Client: The target is a MafI family immunity protein from Pseudonocardiaceae.

Target sequence: MSVESMRIIMNGLVDRLHPGLPGSALGDVLDQLIYLTDDNGSDLLQVCREWIRGSDLRRADAALSLSEVFLFNTREDLEAELGAAADRWPELAPRVAKILNDWDRIQPD

Starting nanobody: QVQLVESGGGLVQAGGSLRLSCAASGFTSSDYPMAWFRRAPGKEREFVAAIGRSGRYLFYTDSVKGRFTISRDHAKNTVSLQMNSLRPEDTAVYYCAANGLRLIHRDPEEYDYWGQGTRVTVSA

In silico complex, binder last:
């Protein structure tokens, strides 16, 4: 399965999400898809990174709701990319701060 | 320093049970995906079971599904593998592994931290 087919699937999920629910309501669904797909969530994570970099709050909110993985592989990328999202949407700033704190807590001294 | 120490291996007759434990130190094990691998004589390490960061998502190789259960004990900072209905083909050295920054993988090369292993022998 290609990243393009995963992008279509994930955009469809957001487009069909009940309009009264935030993008973060998809968190558990996305977490499960990481483990159910034949690429161990690789394409899903790429789409979530696109959503973080994009212009849609609902998609960024959904991408930041993942609890099983970090979206980026380095502290620098995580801080830069999630920080930019928090600058665009201040309401996401507390969650971005929590994610960065979780990263720092897990790392060895 | 990060350390993983397996225990609970031994000799058991077919149909019996064993519980393996993986004690973690230098980190909180529930913050990382954790996995069990095994190596049978003359074979490469193969994936057995994994548990996600949250503990809500569990994965098993087909040959152990329904017989083995992976779990966490937060109070003891351990991950365990309950092995029931053991068969001679389950004979192997069992390894605990951790990868706190990446997805659960079936490839052993993707894991950063390993225990030394605990031997399980299942006699006919």
């Amino acid at each position: 399965m290609s990243v393009e087919s995963m992008r279509i699937i994930m955009n469809g999920l957001v487009d069909r999400l009940h309009p009264g629910l935030p993008g973060s309501a998809l968190g558990d669904v996305l977490d499960q898809l990481i483990y159910l797909t034949d690429d161990n969530g690789s394409d899903l994570l790429q789409v979530c990174r696109e959503w973080i970099r994009g212009s849609d709050l609902r998609r960024a909110d959904a991408a930041l709701s993942l609890s099983e993985v970090f979206l980026f592989n380095t502290r620098e990328d995580l801080e830069a990319e999630l920080g930019a999202a928090a600058d665009r949407w201040p309401e996401l700033a507390p969650r971005v701060a929590k994610i960065l704190n979780d990263w720092d807590r897990i790392q060895p001294d | 320093q990060v350390q993983l120490v397996e225990s609970g291996g031994g000799l058991v007759q077919a149909g019996g049970s064993l519980r393996l434990s993986c004690a973690a130190s230098g980190f909180t094990s529930s913050d990382y995906p954790m996995a069990w691998f095994r190596r049978a004589p003359g074979k490469e390490r193969e994936f057995v079971a994994a548990i996600g960061r949250s503990g809500r998502y569990l994965f098993y190789t087909d040959s152990v599904k329904g017989r083995f259960t992976i779990s966490r004990d937060h109070a003891k900072n351990t991950v365990s593998l309950q092995m029931n209905s053991l068969r001679p083909e389950d004979t192997a050295v069992y390894y605990c592994a951790a990868n706190g920054l990446r997805l659960i993988h079936r490839d052993p090369e993707e894991y950063d931290y390993w225990g030394q292993g605990t031997r399980v022998t299942v006699s006919a």

Consultant: Every structure, gain and loss described here is a computational estimate, not a measurement.

Client: Numbering sequentially along each chain, how does the nanobody fare with Y57K, F59I, L101Y and L103E?

Consultant: It ranks lower, so the starting design remains the incumbent. CDR2 gives up two aromatic rings and CDR3 two leucines, but neither design has a reliable placement on the target, so contacts cannot explain the difference.

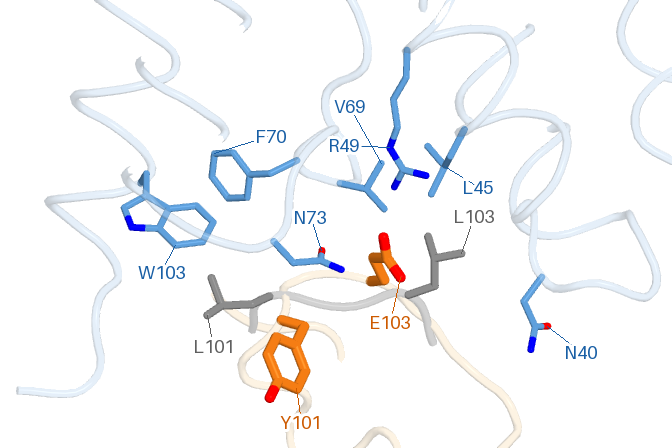
L103E and L101Y near target Leu45, Val69 and Phe70, with old side chains gray, new ones orange and target residues blue. Each close-up shows one of several predicted models, with close polar atoms joined by dashes; a bond that most other predictions lack is treated as absent in the text.

Client: What about T28D, P33I, Y57F and L101R?

Consultant: The modelled interface improves, and this mutant becomes the incumbent. A definite binding position emerges: binder Phe57 lies against target Asp31, Gln32, Tyr35 and Glu68, while binder Arg101 meets target Phe70, Trp103 and Ile106, hydrogen bonding to the backbones of the latter two. In CDR1, Ile33 only grazes the target and Asp28 makes no lasting contact. The credit belongs to the set.

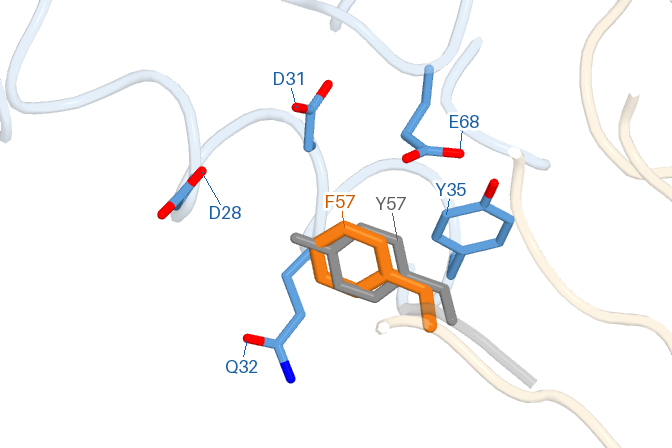
Y57F beside target Asp31, Gln32, Tyr35 and Glu68.

Client: And I104F on top of that?

Consultant: It is predicted to be helpful and is kept. Both side chains at this CDR3 position rest on target Tyr35. An aromatic ring may fit that tyrosine better than branched isoleucine does, although no new partner appears.

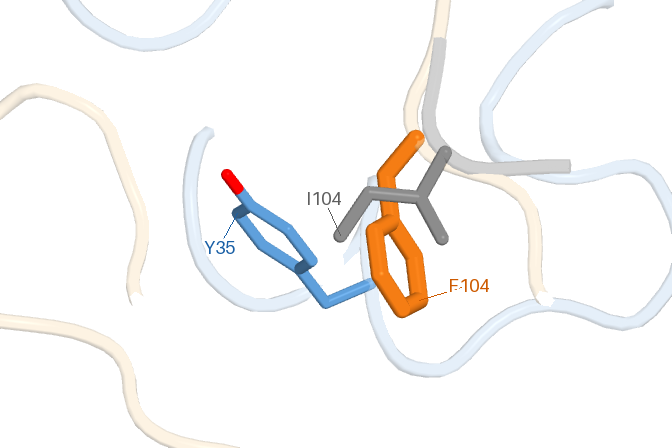
I104F next to target Tyr35.

Client: How do Y32R, F59W, R101E and L103V do together?

Consultant: Computed binding goes down sharply, and the mutant has no dependable placement. In the incumbent, Tyr32 and Arg101 hold the target around Ile106, Phe59 touches target Tyr35, and Leu103 reaches target Ser42, Leu45 and Val69. Reversing a charge, shortening the leucine or altering either aromatic could each contribute.

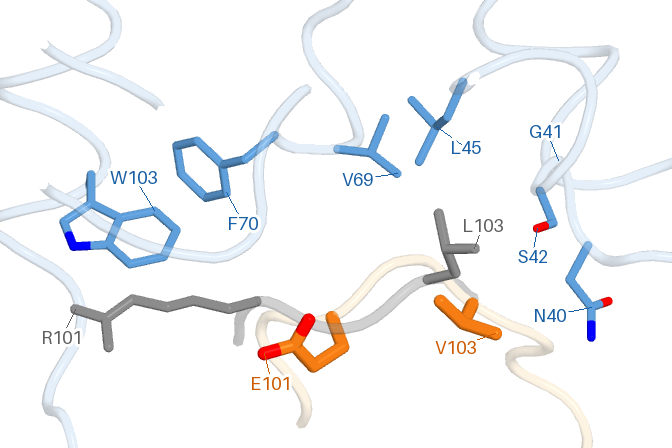
L103V and R101E laid onto the earlier pose, near target Ser42, Leu45, Val69 and Phe70.

Client: What happens with Y32D and S54A?

Consultant: The pair is predicted to be very harmful, leaving the binding position uncertain. Binder Tyr32 normally contacts target Ile106 and hydrogen bonds to the Gln107 backbone, while binder Ser54 bonds to target Glu68. Aspartate lacks tyrosine's reach and alanine lacks serine's hydroxyl, so either loss might matter.

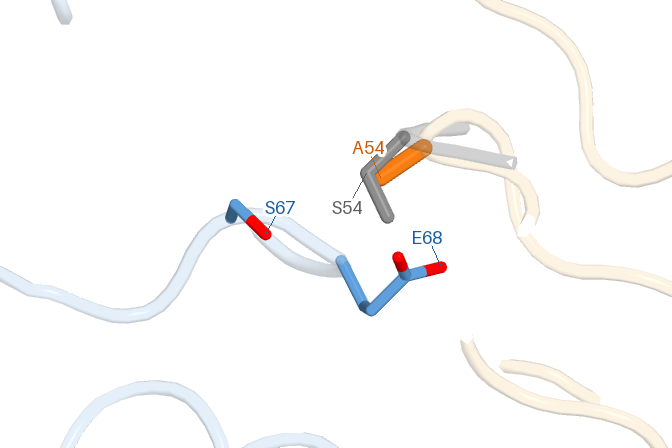
S54A beside target Ser67 and Glu68.

Client: And R101F alone?

Consultant: Predicted binding is much weaker. Phenylalanine still sits against target Phe70, Trp103 and Ile106, but it cannot donate arginine's hydrogen bonds to the target backbone. That suggests this CDR3 position needs polar bonding as well as bulk. Arg101 stays in the binder.

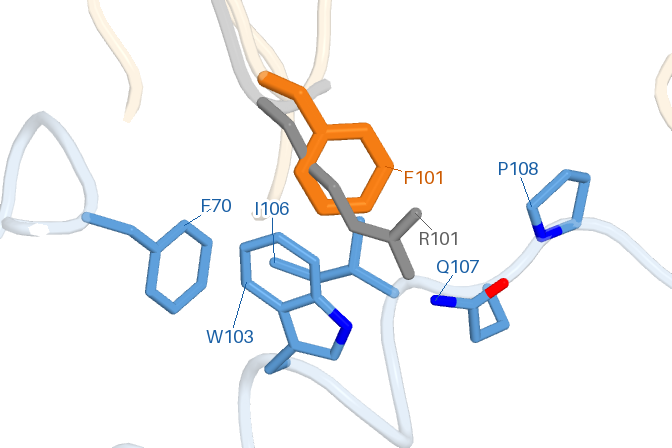
R101F among target Phe70, Trp103 and Ile106.

Client: What do Y32S and F104W give?

Consultant: A mutant that ranks far lower and cannot be placed with confidence. Serine is probably too short to reproduce binder Tyr32's contacts with target Ile106 and Gln107, and tryptophan may be awkward beside target Tyr35. Their effects cannot be separated.

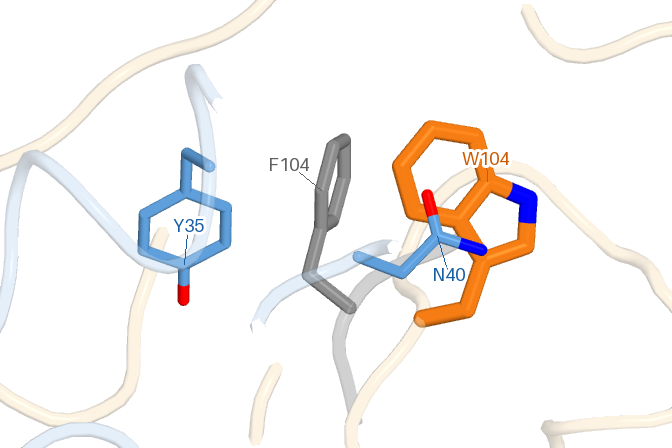
F104W near target Tyr35 and Asn40.

Client: How about G52S and S54N in CDR2?

Consultant: Computed binding goes up, and both are carried forward. Binder Ser52 settles against target Tyr35, which glycine only brushes. Binder Asn54 gives up serine's hydrogen bonds to target Glu68, but the nanobody shifts: its Arg53 now forms a salt bridge with that glutamate and bonds to the target's Ser67 backbone, and its Phe57 reaches target Leu36. The benefit may come from this rearrangement, despite a lost salt bridge between binder Arg56 and target Asp28.

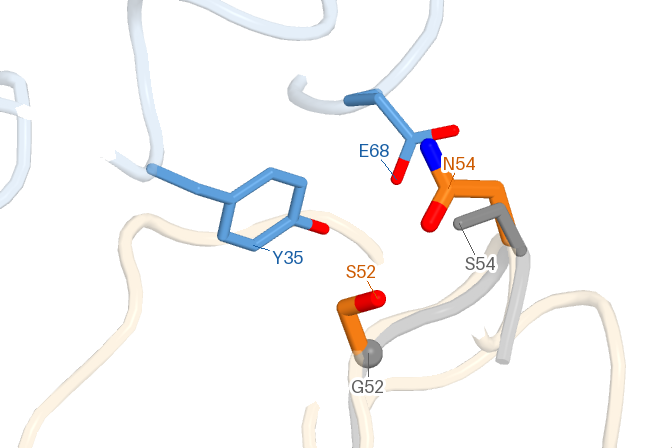
S54N and G52S near target Tyr35 and Glu68, with the old binder laid onto the new pose.

Client: What follows from S52M with L103F?

Consultant: The modelled interface deteriorates markedly. Methionine keeps serine's contact with target Tyr35. Binder Leu103 touches target Ile34, Gly41, Ser42, Leu45 and Val69, whereas phenylalanine retains only Leu45 and Val69. A flat ring may suit this patch less than a branched chain, though the larger methionine could share the blame.

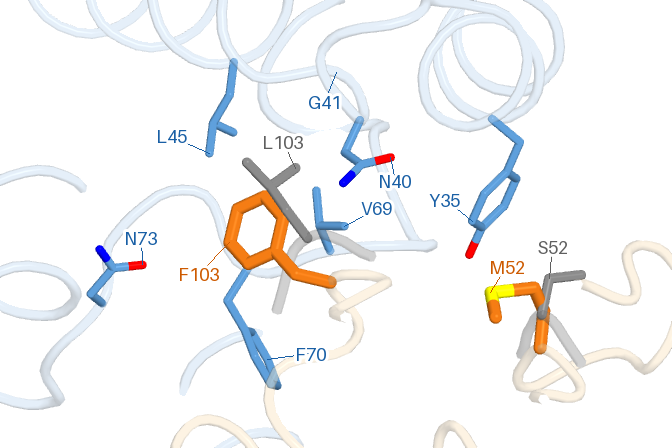
L103F and S52M with target Tyr35, Gly41, Leu45 and Val69.

Client: And D31F, Y32F, I33M and R56Y?

Consultant: That mutant ranks much lower. The new side chains all touch the target, but polar links disappear: binder Asp31's salt bridge to target Arg105, binder Tyr32's hydrogen bond to the target's Ile106 backbone, and binder Arg56's to target Gln32. Methionine, like isoleucine, meets target Tyr35. Nonpolar contact seems a poor substitute for those bonds.

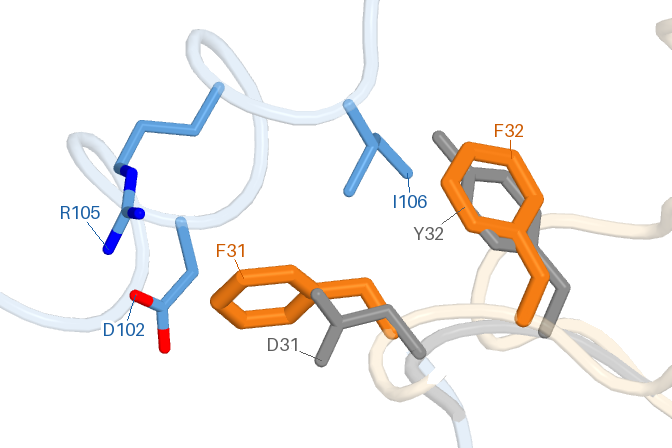
D31F and Y32F beside target Asp102, Arg105 and Ile106.

Client: What does I33P do, restoring the starting residue?

Consultant: It is predicted to be strongly harmful, and the nanobody no longer docks reliably. Binder Ile33 leans on target Tyr35. Proline has less reach and constrains the backbone, so it may lose that contact or distort CDR1. This supports a role for P33I in the earlier gain.

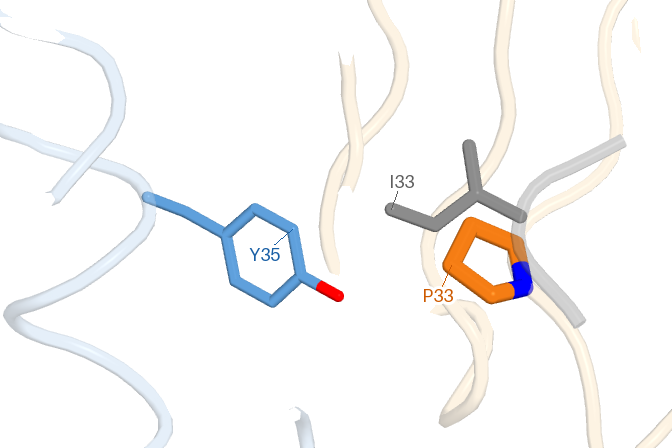
I33P next to target Tyr35.

Client: How does Y32W with G100Y compare?

Consultant: Predicted binding is far weaker. Tryptophan preserves the hydrogen bond to the target's Ile106 backbone. Binder Tyr100 contacts target Ile106, Gln107 and Pro108, trading glycine's backbone bond to Gln107 for a side-chain one. However, the nanobody moves, its Arg53 loses the salt bridge, and its Arg101 leaves target Glu68 and Val69. Added bulk here apparently costs contacts elsewhere.

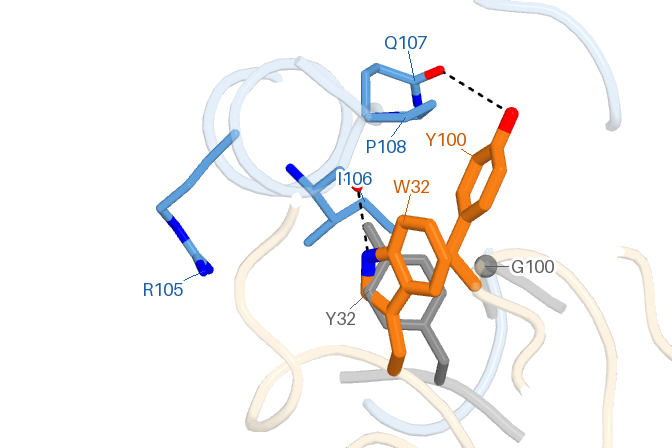
G100Y and Y32W near target Ile106, Gln107 and Pro108.

Client: What about R53K and L103S?

Consultant: Computed binding goes down. Lysine still touches and hydrogen bonds to target Glu68, but without arginine's salt bridge or bonds to target Ser67. Serine finds the target's Asn40 backbone while abandoning leucine's hydrophobic contacts with target Ile34, Leu45 and Val69. Either exchange could be responsible.

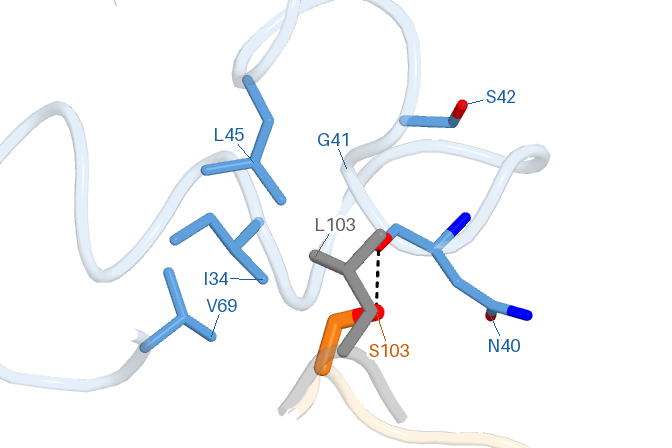
L103S among target Ile34, Asn40, Leu45 and Val69.

Client: And N54L, F57W, G100Q and R102E?

Consultant: The mutant ranks far lower, with no trustworthy binding position. Binder Asn54 and Arg102 only skim the target in the incumbent, whereas its Phe57 fits against target Gln32, Tyr35 and Leu36 and its Gly100 backbone bonds to target Gln107. Enlarging those two is a plausible cause, but so is the charge reversal.

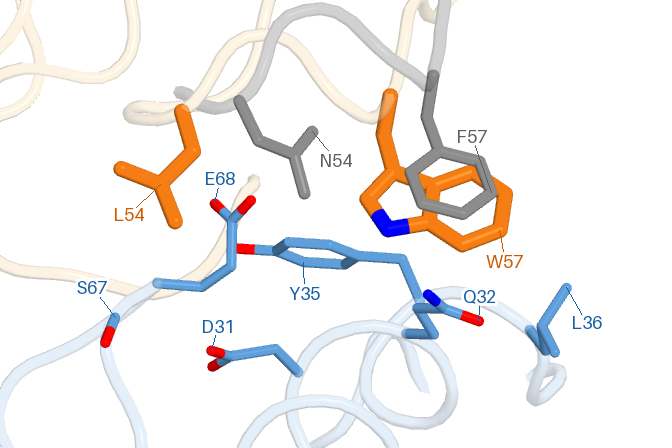
F57W and N54L near target Gln32, Tyr35, Leu36 and Glu68.

Client: What is the result for F59W and G100L?

Consultant: The modelled interface deteriorates greatly. Tryptophan maintains contact with target Tyr35. Leucine touches target Ile106 but forfeits glycine's bond to target Gln107, and binder Arg101 again parts from target Glu68 and Val69. Binder position 100 seems to have little spare room, although it never changes alone.

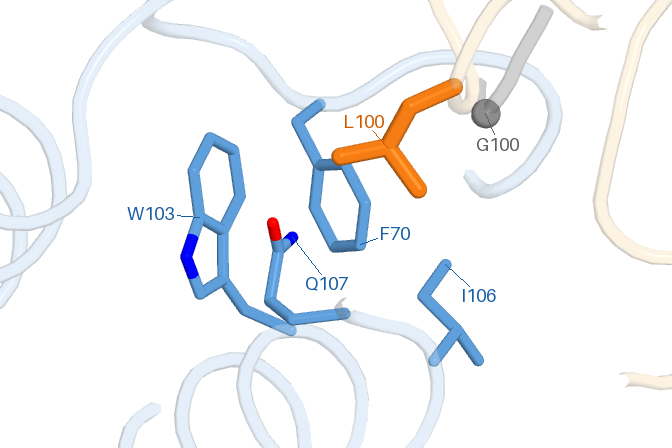
G100L beside target Phe70, Trp103, Ile106 and Gln107.

Client: How do F104P and D107T fare?

Consultant: Predicted binding is stronger, making this the incumbent. Proline keeps phenylalanine's contacts with target Tyr35 and Asn40 and adds target Ile34. Its backbone no longer bonds to Asn40, but neighbouring binder His105 now hydrogen bonds to that residue. Proline may hold CDR3 in a suitable shape. Binder position 107 has no persistent contact before or after, so any contribution is presumably indirect.

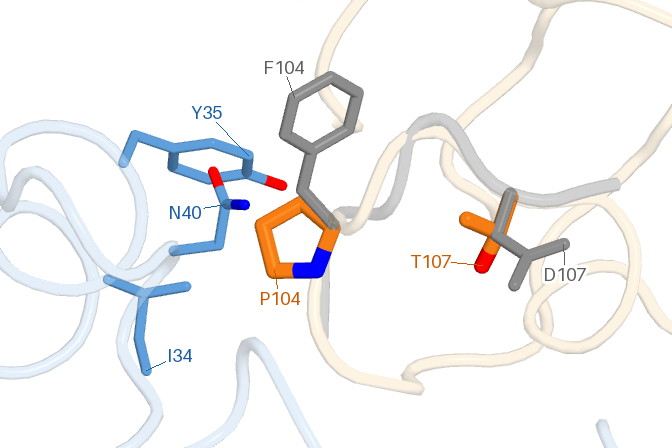
F104P and D107T with target Ile34, Tyr35 and Asn40.

Client: And P104A from there?

Consultant: Computed binding goes down steeply. Alanine loses proline's contacts with target Ile34 and Tyr35 and scarcely reaches Asn40. The nanobody shifts, separating its Phe57 from target Leu36 and breaking its Gly100 bond to target Gln107. Since isoleucine and phenylalanine also reach Tyr35, alanine may simply be too small, besides lacking proline's rigidity.

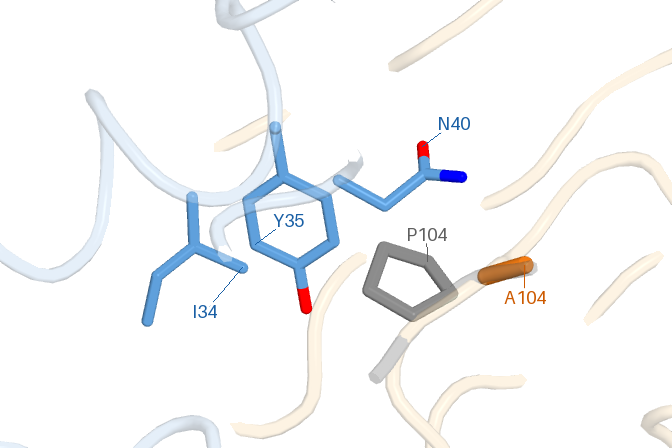
P104A near target Ile34, Tyr35 and Asn40.

Client: What about F57Y, L58T, P104F and T107D?

Consultant: Together they are predicted to be harmful. Binder Tyr57 keeps contact with target Tyr35 and Leu36 and hydrogen bonds to target Gln32. However, binder Phe104 touches only target Asn40, and binder His105 loses its hold on that residue. Binder positions 58 and 107 remain without stable contacts. Undoing the CDR3 arrangement is a likely cause, so tyrosine's own effect is unresolved.

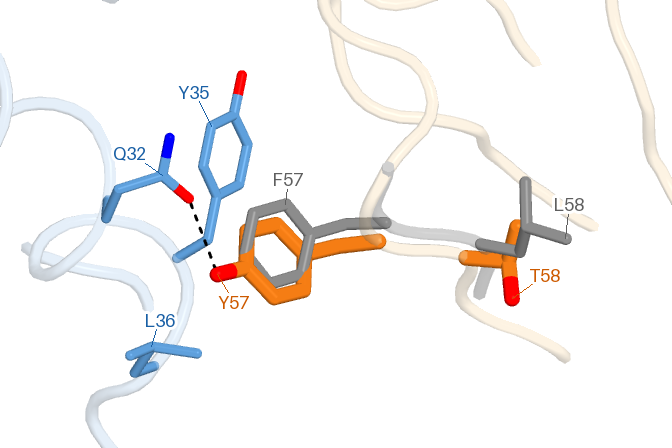
F57Y and L58T beside target Gln32, Tyr35 and Leu36.

Client: How does F57K do?

Consultant: It ranks much lower, and the incumbent stands. Lysine keeps contact with target Tyr35 but loses target Gln32 and Leu36. A flexible, charged chain probably covers this helix face less well than a broad ring.

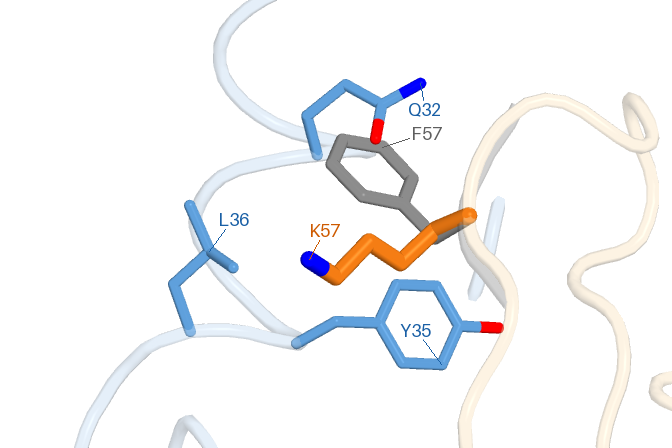
F57K near target Gln32, Tyr35 and Leu36, with the old binder laid onto the new pose.

Client: Which design is best overall?

Consultant: The one carrying T28D, P33I, G52S, S54N, Y57F, L101R, I104P and D107T. It ranks far higher than the start and has a confidently predicted interface.

Its sequence: QVQLVESGGGLVQAGGSLRLSCAASGFDSSDYIMAWFRRAPGKEREFVAAISRNGRFLFYTDSVKGRFTISRDHAKNTVSLQMNSLRPEDTAVYYCAANGRRLPHRTPEEYDYWGQGTRVTVSA

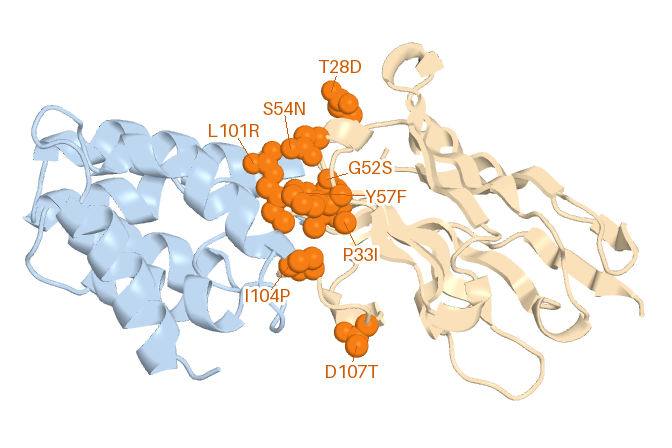
The whole final complex, with the target pale blue, the binder pale orange and side chains that differ from the start as orange spheres.

Client: What does this target want from a binder?

Consultant: The predictions favor surrounding target Tyr35 with mostly nonpolar side chains: binder Ile33, Phe57, Phe59 and Pro104, alongside the small Ser52. They also favor arginine at binder position 101, lying along target Glu68, Val69, Phe70 and Ile106. Single replacements give the clearest support for Ile33, Phe57, Arg101 and Pro104 in the binder.

With less certainty, because the evidence comes from combined replacements, they favor binder Leu103 against target Leu45 and Val69, plus a set of polar links. Binder Asp31 and Arg53 form salt bridges with target Arg105 and Glu68 respectively, while binder Tyr32, Gly100 and His105 hydrogen bond to the target's Ile106 backbone, Gln107 and Asn40.

In the binder, the predictions argue against proline at 33, lysine at 57, phenylalanine at 101 and alanine at 104. More tentatively, they discourage enlarging Gly100, replacing Tyr32 or Leu103, and trading salt bridges or hydrogen bonds for bulk.